# Nanobody variants against a Micrococcales RelE family toxin

Target, a type II toxin-antitoxin system RelE family toxin: MSDTPSEDRAGDPGAWNVEVTGPALSWFRQLPEKAAAAIVEFVTGPLADNPRRLSKPLTNELLGLRTARRGDYRVLFTLDPEQHVLYVHRIEHRSSVYKAR

Starting nanobody (VHH, 124 residues): ELQLVESGGGLVQAGGSLTVSCAASGRFSDILVYGWSRQAPGKERELVAGILLSKRTSYADSVKGRFTISRDNAKNTLYLQMNSLKPEDTAMYYCAAGGLRAGRNSSLSGYDYWGQGTQVTVSG

Here is the predicted structure of the unmutated complex.
């Protein structure tokens, strides 16, 4: 690894490491395959590169919980700045999130 | 309950090519990433290549431009095409699958299921 730029080995400098929680995997299992693939691409790509810009904090919910939109779905996640990890907790269809309030 | 079975390992001359395969069977519902790792004698297991459900791939620097990971969804088979092989590529190669539970980058912890391995030996 000594002869190449270090950014290629762990992704971009500043890119967040993504962890999908057990509950979030249960949500993935319920998605159509194309939607699951699109959300995986979003979460491990654009969202991991700039999670605060591409998301909004939730108020009156879990402390630190953020939401980001991808198509008809919302990705609910938290950030751990100490470990530089993005934790995906839930993936919800936008209409079901709207109805569940 | 996911089972992974590697095949296609063997002895190959330096500069040669080899493709290893991994047949997957069982439950796939919580799999977001597939990968290949390797372990040489006396060394720690290292992640060599990964492929996400989205088809995005990643590679260790040591195999840059020489190895290609791919997956045939219809056959539930993962492949690693290895070109320009070197003696330092000699290792037991393990197929892996997981849910990204411990990060996506160079972390082996993102893989929950592992095969038994197939030996690749590069002479010369």
């Amino acid at each position: 690894m000594s002869d190449t730029p270090s950014e290629d080995r762990a992704g971009d400098p500043g890119a967040w490491n993504v962890e999908v929680t057990g509950p979030a995997l249960s949500w993935f299992r319920q998605l159509p395959e194309k939607a699951a693939a699109a959300i995986v691409e979003f979460v491990t790509g654009p969202l991991a590169d700039n999670p605060r810009r591409l998301s909004k904090p939730l108020t009156n919910e879990l402390l630190g919980l953020r939401t980001a939109r991808r198509g008809d779905y919302r990705v609910l996640f938290t950030l751990d700045p100490e470990q530089h990890v993005l934790y995906v907790h839930r993936i919800e269809h936008r209409s079901s999130v709207y109805k569940a309030r | 309950e996911l089972q992974l079975v590697e095949s296609g390992g063997g002895l190959v001359q330096a500069g040669g090519s080899l493709t290893v395969s991994c047949a997957a069977s069982g439950r796939f519902s919580d799999i977001l990433v597939y990968g290949w790792s390797r372990q040489a004698p006396g060394k720690e297991r290292e992640l060599v290549a990964g492929i996400l459900l989205s088809k995005r791939t990643s590679y260790a620097d040591s195999v840059k431009g020489r190895f290609t990971i791919s997956r045939d969804n219809a056959k539930n088979t993962l492949y690693l095409q290895m070109n320009s092989l070197k003696p330092e590529d000699t290792a037991m190669y393990y197929c892996a699958a997981g849910g990204l539970r411990a990060g996506r980058n160079s972390s082996l912890s993102g893989y929950d299921y592992w095969g038994q391995g197939t030996q690749v030996t590069v002479s010369g």

The site comprised a target strand around V18 and V20 and a helical surface that offered hydrophobic L25, F28, A36, A37 and V40 alongside charged R29, E33 and E41. Numbering is sequential along each chain, with no antibody scheme, and residues below are the nanobody's unless marked as the target's.

All structures and binding changes were computed by a model rather than measured. Each candidate was made from the best design so far and compared with it.

## G99H

G99, in CDR3, only grazed target V20 and L25. The predicted verdict on histidine was stabilizing for binding, and G99H was carried forward. H99 rested against target L25 and the pose shifted, giving D30 a salt bridge to target R29 and bringing S54 against target V40. The added side chain probably filled space that glycine had left empty.

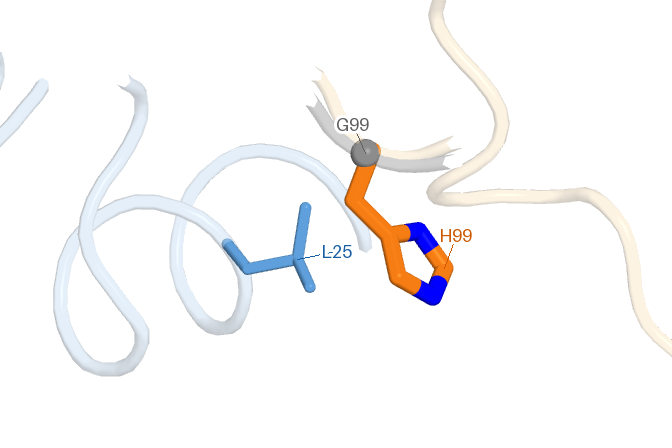
G99H beside target L25, with the old side chain in gray, the new in orange and target residues in blue. Only one of the repeated predictions is pictured each time, with dashes for its possible hydrogen bonds; the text follows the consensus of the predictions, so the two can differ.

## L32Y

L32, in CDR1, sat against target V20, F28 and V40. Here tyrosine sharply lowered predicted binding, so leucine stayed. No reliable pose emerged, but a larger ring with a polar tip may have fitted this hydrophobic patch poorly.

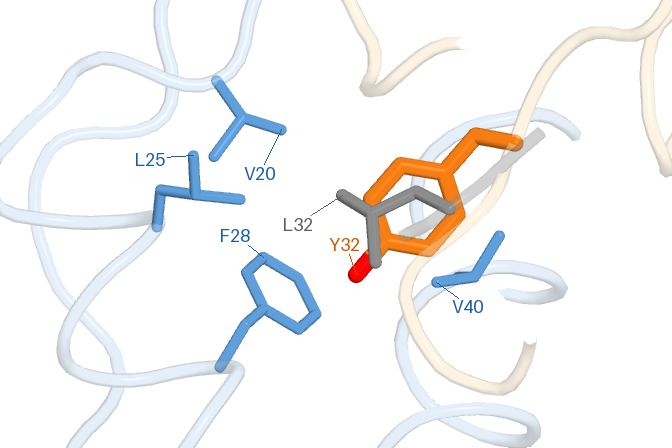
L32Y with target V20, L25, F28 and V40.

## D30S

D30, in CDR1, touched target L25 and formed a salt bridge with target R29. In terms of predicted binding, serine was a large step backward and was dropped. S30 hydrogen-bonded to the backbone of target L25, and S54 left target V40. The new bond apparently could not replace the charge pair and its packing.

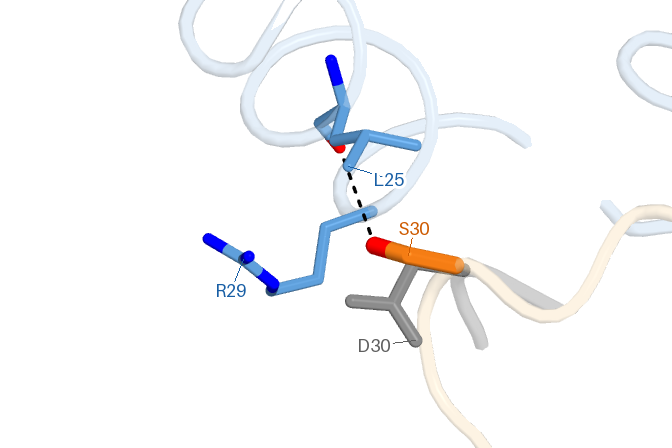
D30S with target L25 and R29.

## S54R

S54, in CDR2, lay against target V40 and E41. With arginine in place, predicted binding fell steeply, and serine was retained. The candidate could not be placed with confidence. Despite the acidic neighbor, there may have been too little room for so long a side chain.

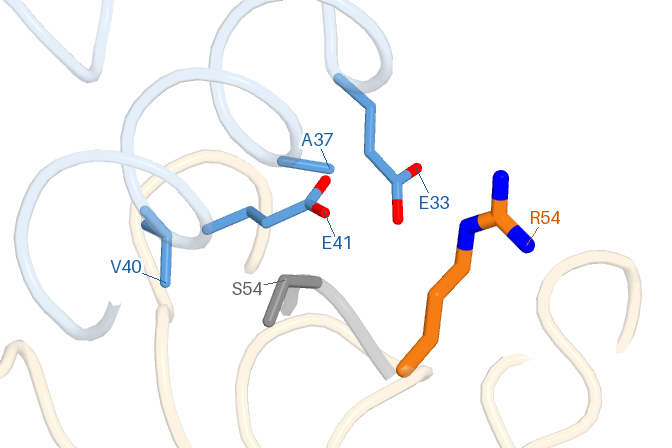
S54R laid onto the earlier pose, with target E33, A37, V40 and E41.

## S29Y

S29, in CDR1, contacted target R29. The model judged tyrosine strongly destabilizing for binding, and it was not kept. The pose was uncertain, so crowding by the ring was only a possible explanation.

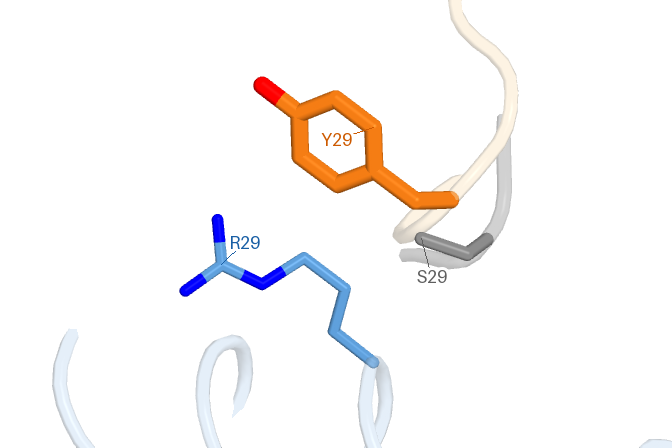
S29Y with target R29.

## Y59V

Y59, in CDR2, had no consistent contact with the target. Here valine kept predicted binding about steady and was not adopted. It made no lasting contact either. The pose shifted, parting S54 from target V40 and breaking a salt bridge between framework R71 and target E33, which suggested that neither contact was decisive.

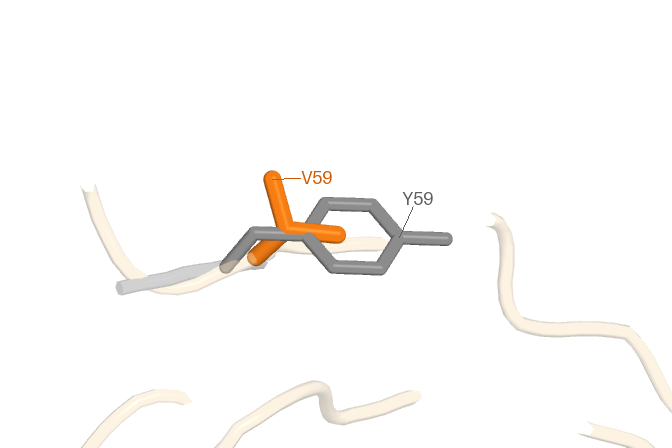
Y59V, with no target residue near enough to draw.

## F28I/R104S

The nanobody's F28, in CDR1, had no stable target contact, while R104, in CDR3, brushed target N17 and Q83. For predicted binding, the pair was an improvement over the best design so far, and both were carried forward. Neither new residue engaged the target steadily. In a shifted pose, however, R56 hydrogen-bonded to the backbone of target T44, and framework N73 to target E33. The benefit seemed indirect and could not be assigned to either mutation.

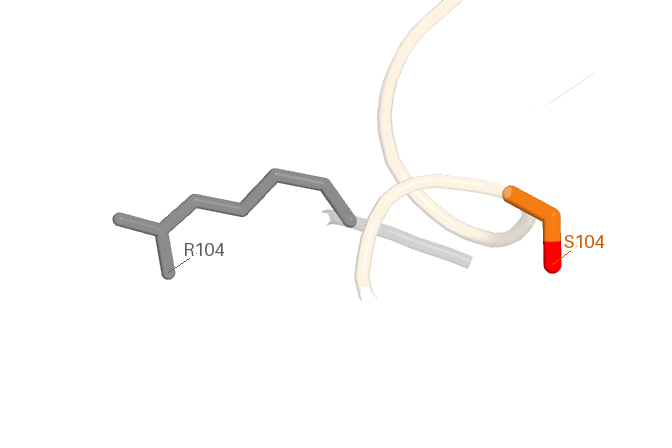
R104S, with the earlier nanobody laid onto the new pose and no target residue near enough to draw.

## G50L

G50, in CDR2, made no regular contact with the target. With leucine in place, computed binding fell sharply, so glycine stayed. The pose moved, but L50 gained no steady partner, and the contacts did not explain the loss.

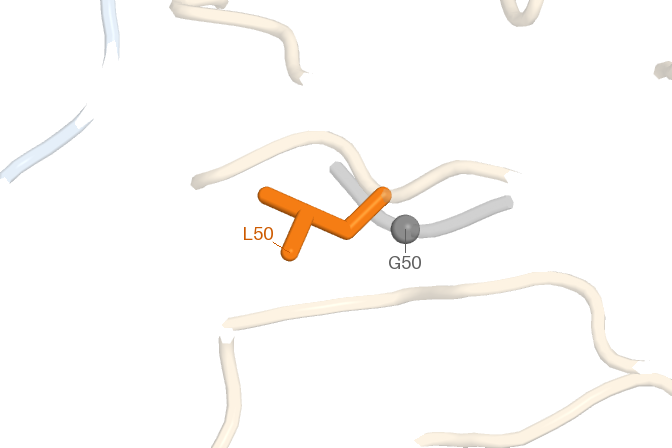
G50L, with no target residue within drawing range.

## N105P

N105, in CDR3, lacked a steady partner on the target. Proline was predicted to stabilize binding and was carried forward. P105 settled against target D8, while L53 lost contact with target V40. Besides adding a contact, proline may have stiffened the loop in a useful shape.

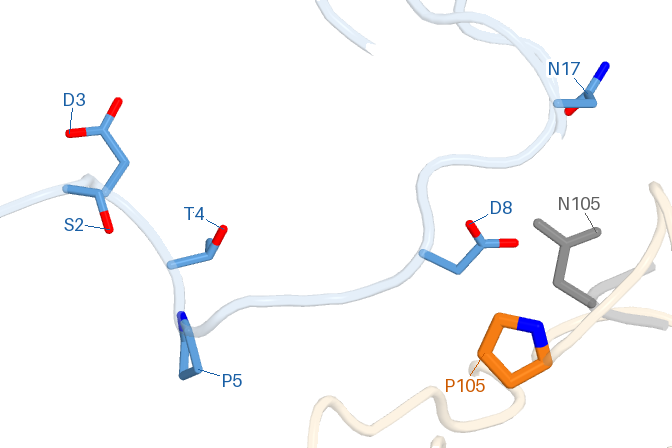
N105P with target S2, D3, T4, P5, D8 and N17.

## R101V

R101, in CDR3, lay along target E19 and formed a salt bridge with it. Here valine greatly lowered modelled binding and was dropped. V101 still touched target E19, and R56 gained contacts with target T44, so the missing charge pair was the likely cause.

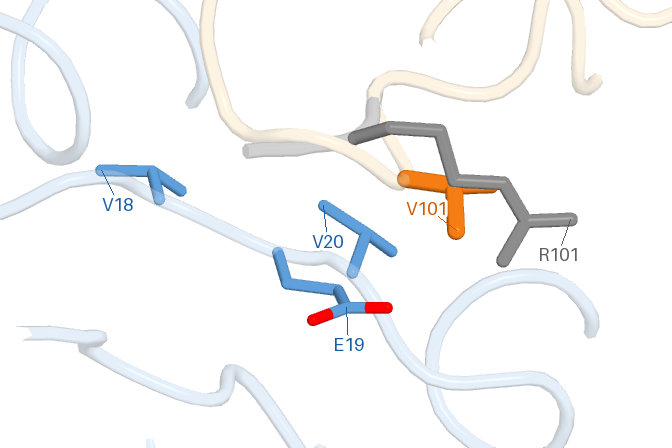
R101V with target V18, E19 and V20.

## A102L

A102, in CDR3, shared a backbone-to-backbone hydrogen bond with target V18. In terms of predicted binding, leucine was neither a clear gain nor a loss, and alanine stayed. L102 touched target N17, E19 and V85, with a backbone hydrogen bond to target E19 replacing the earlier one, and L52 reached target V40. The extra packing may only have offset the altered backbone pairing.

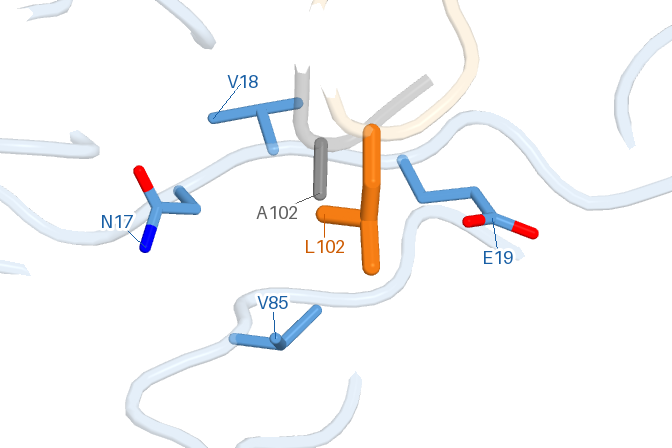
A102L with target N17, V18, E19 and V85.

## H99V

H99 rested on target L25. With valine in place, predicted binding fell, and histidine was retained. V99 still touched target L25, but D30 no longer did, while L53 regained target V40. A short, branched side chain perhaps supported the local packing less well than histidine.

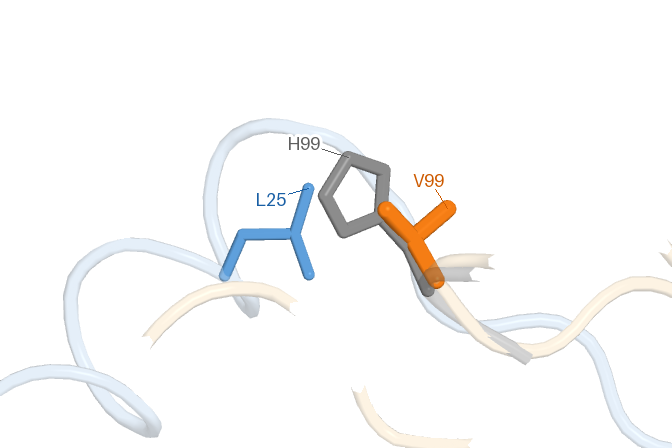
H99V with target L25.

## S106N

S106, in CDR3, hydrogen-bonded to target D8. The computed verdict on asparagine was roughly neutral for binding, so serine stayed. N106 held no steady contact, while R27 met target R29 and L53 met target V40. The lost bond was probably either minor or compensated.

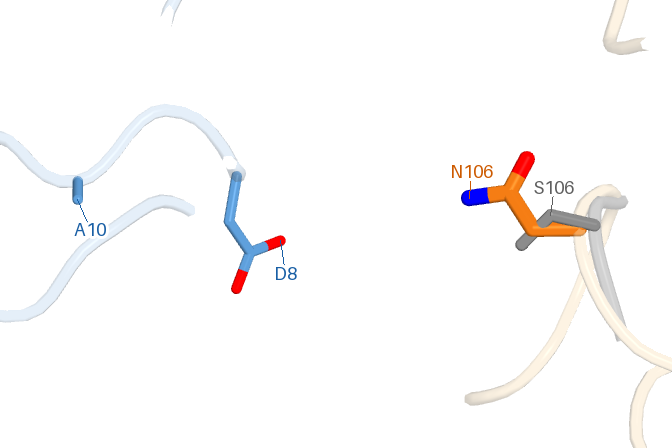
S106N with target D8 and A10.

## S29T/L53Y

S29 touched target R29, and L53, in CDR2, covered target E33, A36 and A37. Here the two mutations lowered predicted binding, and neither was kept. Both new residues held those contacts, and Y53 also reached target V40. However, L32 lost target V40, and R71 lost its salt bridge to target E33. The ring may have displaced L32, though neither mutation was tested alone.

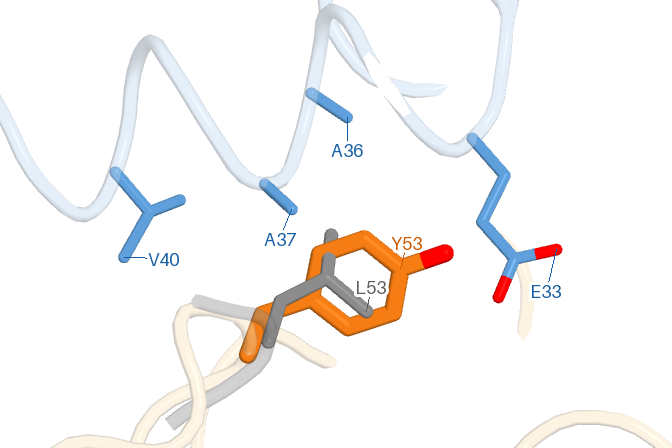
L53Y with target E33, A36, A37 and V40.

## D30S/S104F

D30 touched target L25 and paired with target R29, whereas S104 had no steady partner. In modelled binding, this candidate was a large step backward from the best design so far and was dropped. It gave no dependable pose. D30S had been very costly alone and may have sufficed here, leaving the effect of S104F unknown.

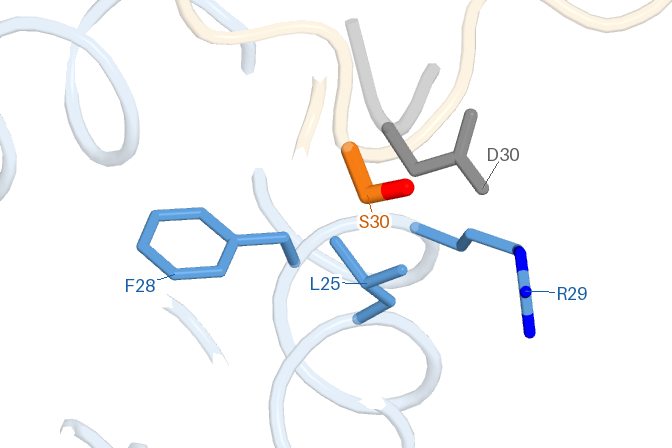
D30S laid onto the earlier pose, with target L25, F28 and R29.

## D30Q/H99Y

D30 and H99 both contacted target L25, and D30 also bridged to target R29. With glutamine and tyrosine in place, predicted binding fell, and the pair was set aside. Both kept their packing, Q30 hydrogen-bonded to the backbone of target L25, and L53 and R56 added contacts with target V40 and T44, respectively. Losing the salt bridge plausibly outweighed these gains, although Y99 may have contributed.

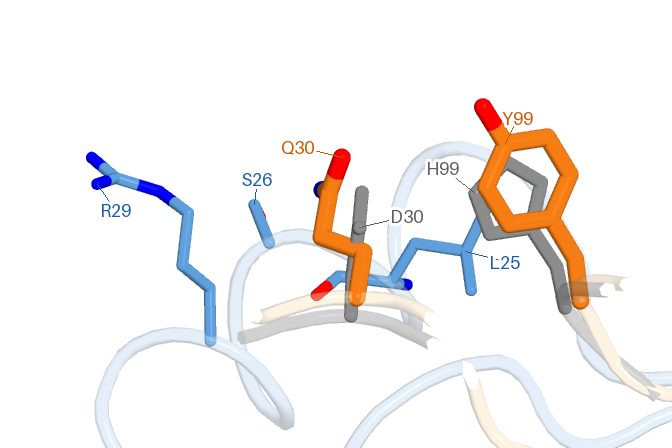
D30Q/H99Y with target L25, S26 and R29.

## D30E/L53K

D30 engaged target L25 and R29, while L53 lay over target E33, A36 and A37. The pair was predicted to be strongly destabilizing for binding and was not kept. E30 preserved the salt bridge but left target L25, and K53 bridged to target E33 while touching target A36, A37 and V40. In the shifted pose, S29 left target R29, and target E33 lost its R71 salt bridge and its packing with N73. Glutamate's extra length or lysine's charge on a hydrophobic surface could have been responsible.

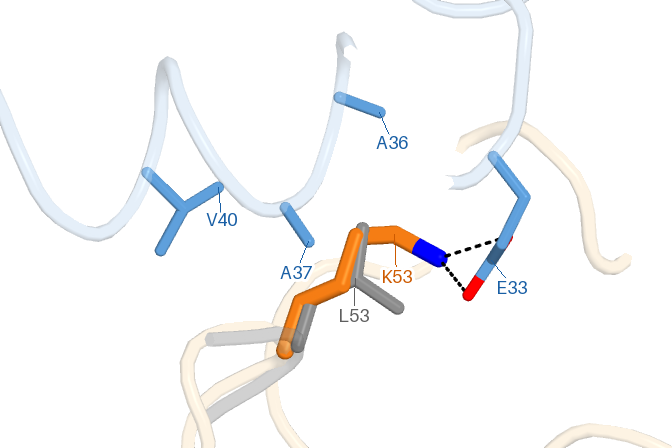
L53K with target E33, A36, A37 and V40.

## Final design: F28I/G99H/R104S/N105P

The best design overall was: ELQLVESGGGLVQAGGSLTVSCAASGRISDILVYGWSRQAPGKERELVAGILLSKRTSYADSVKGRFTISRDNAKNTLYLQMNSLKPEDTAMYYCAAGHLRAGSPSSLSGYDYWGQGTQVTVSG

It was predicted to bind far better than the starting nanobody, and its interface was modelled with confidence.

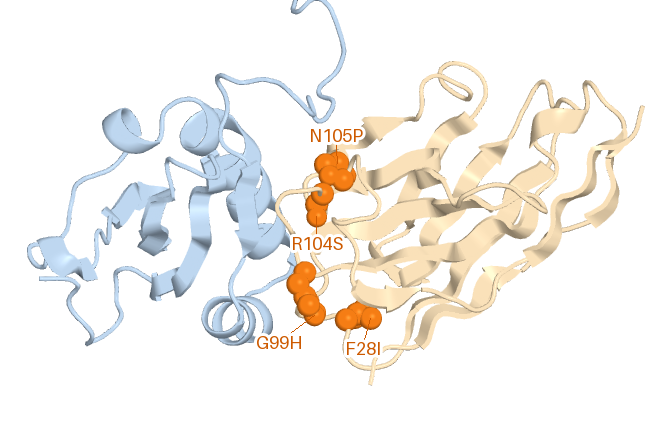
The final complex, with the target in pale blue, the nanobody in pale orange and side chains that differ from the start as orange spheres.

## What this target wants from a binder

On the helical surface, the predictions favored moderately sized side chains: L32 against target V20, F28 and V40, histidine over glycine or valine at 99 against target L25, and, less certainly, L53 over target A36 and A37. Along the strand, the backbones of L100 and A102 paired with target V20 and V18. Proline was favored at 105, and I28 and S104 were favored as a pair.

Two charge pairs stood out, D30 with target R29 and R101 with target E19. Single mutations that removed either one sharply reduced predicted binding. R56 also paired with target E41, but was never varied.

The predictions argued against giving up those charges at 30 and 101, putting tyrosine at 32, or adding bulk at S29, G50 and S54. Positions 59, 102 and 106 each tolerated the one mutation tried, without a predicted gain.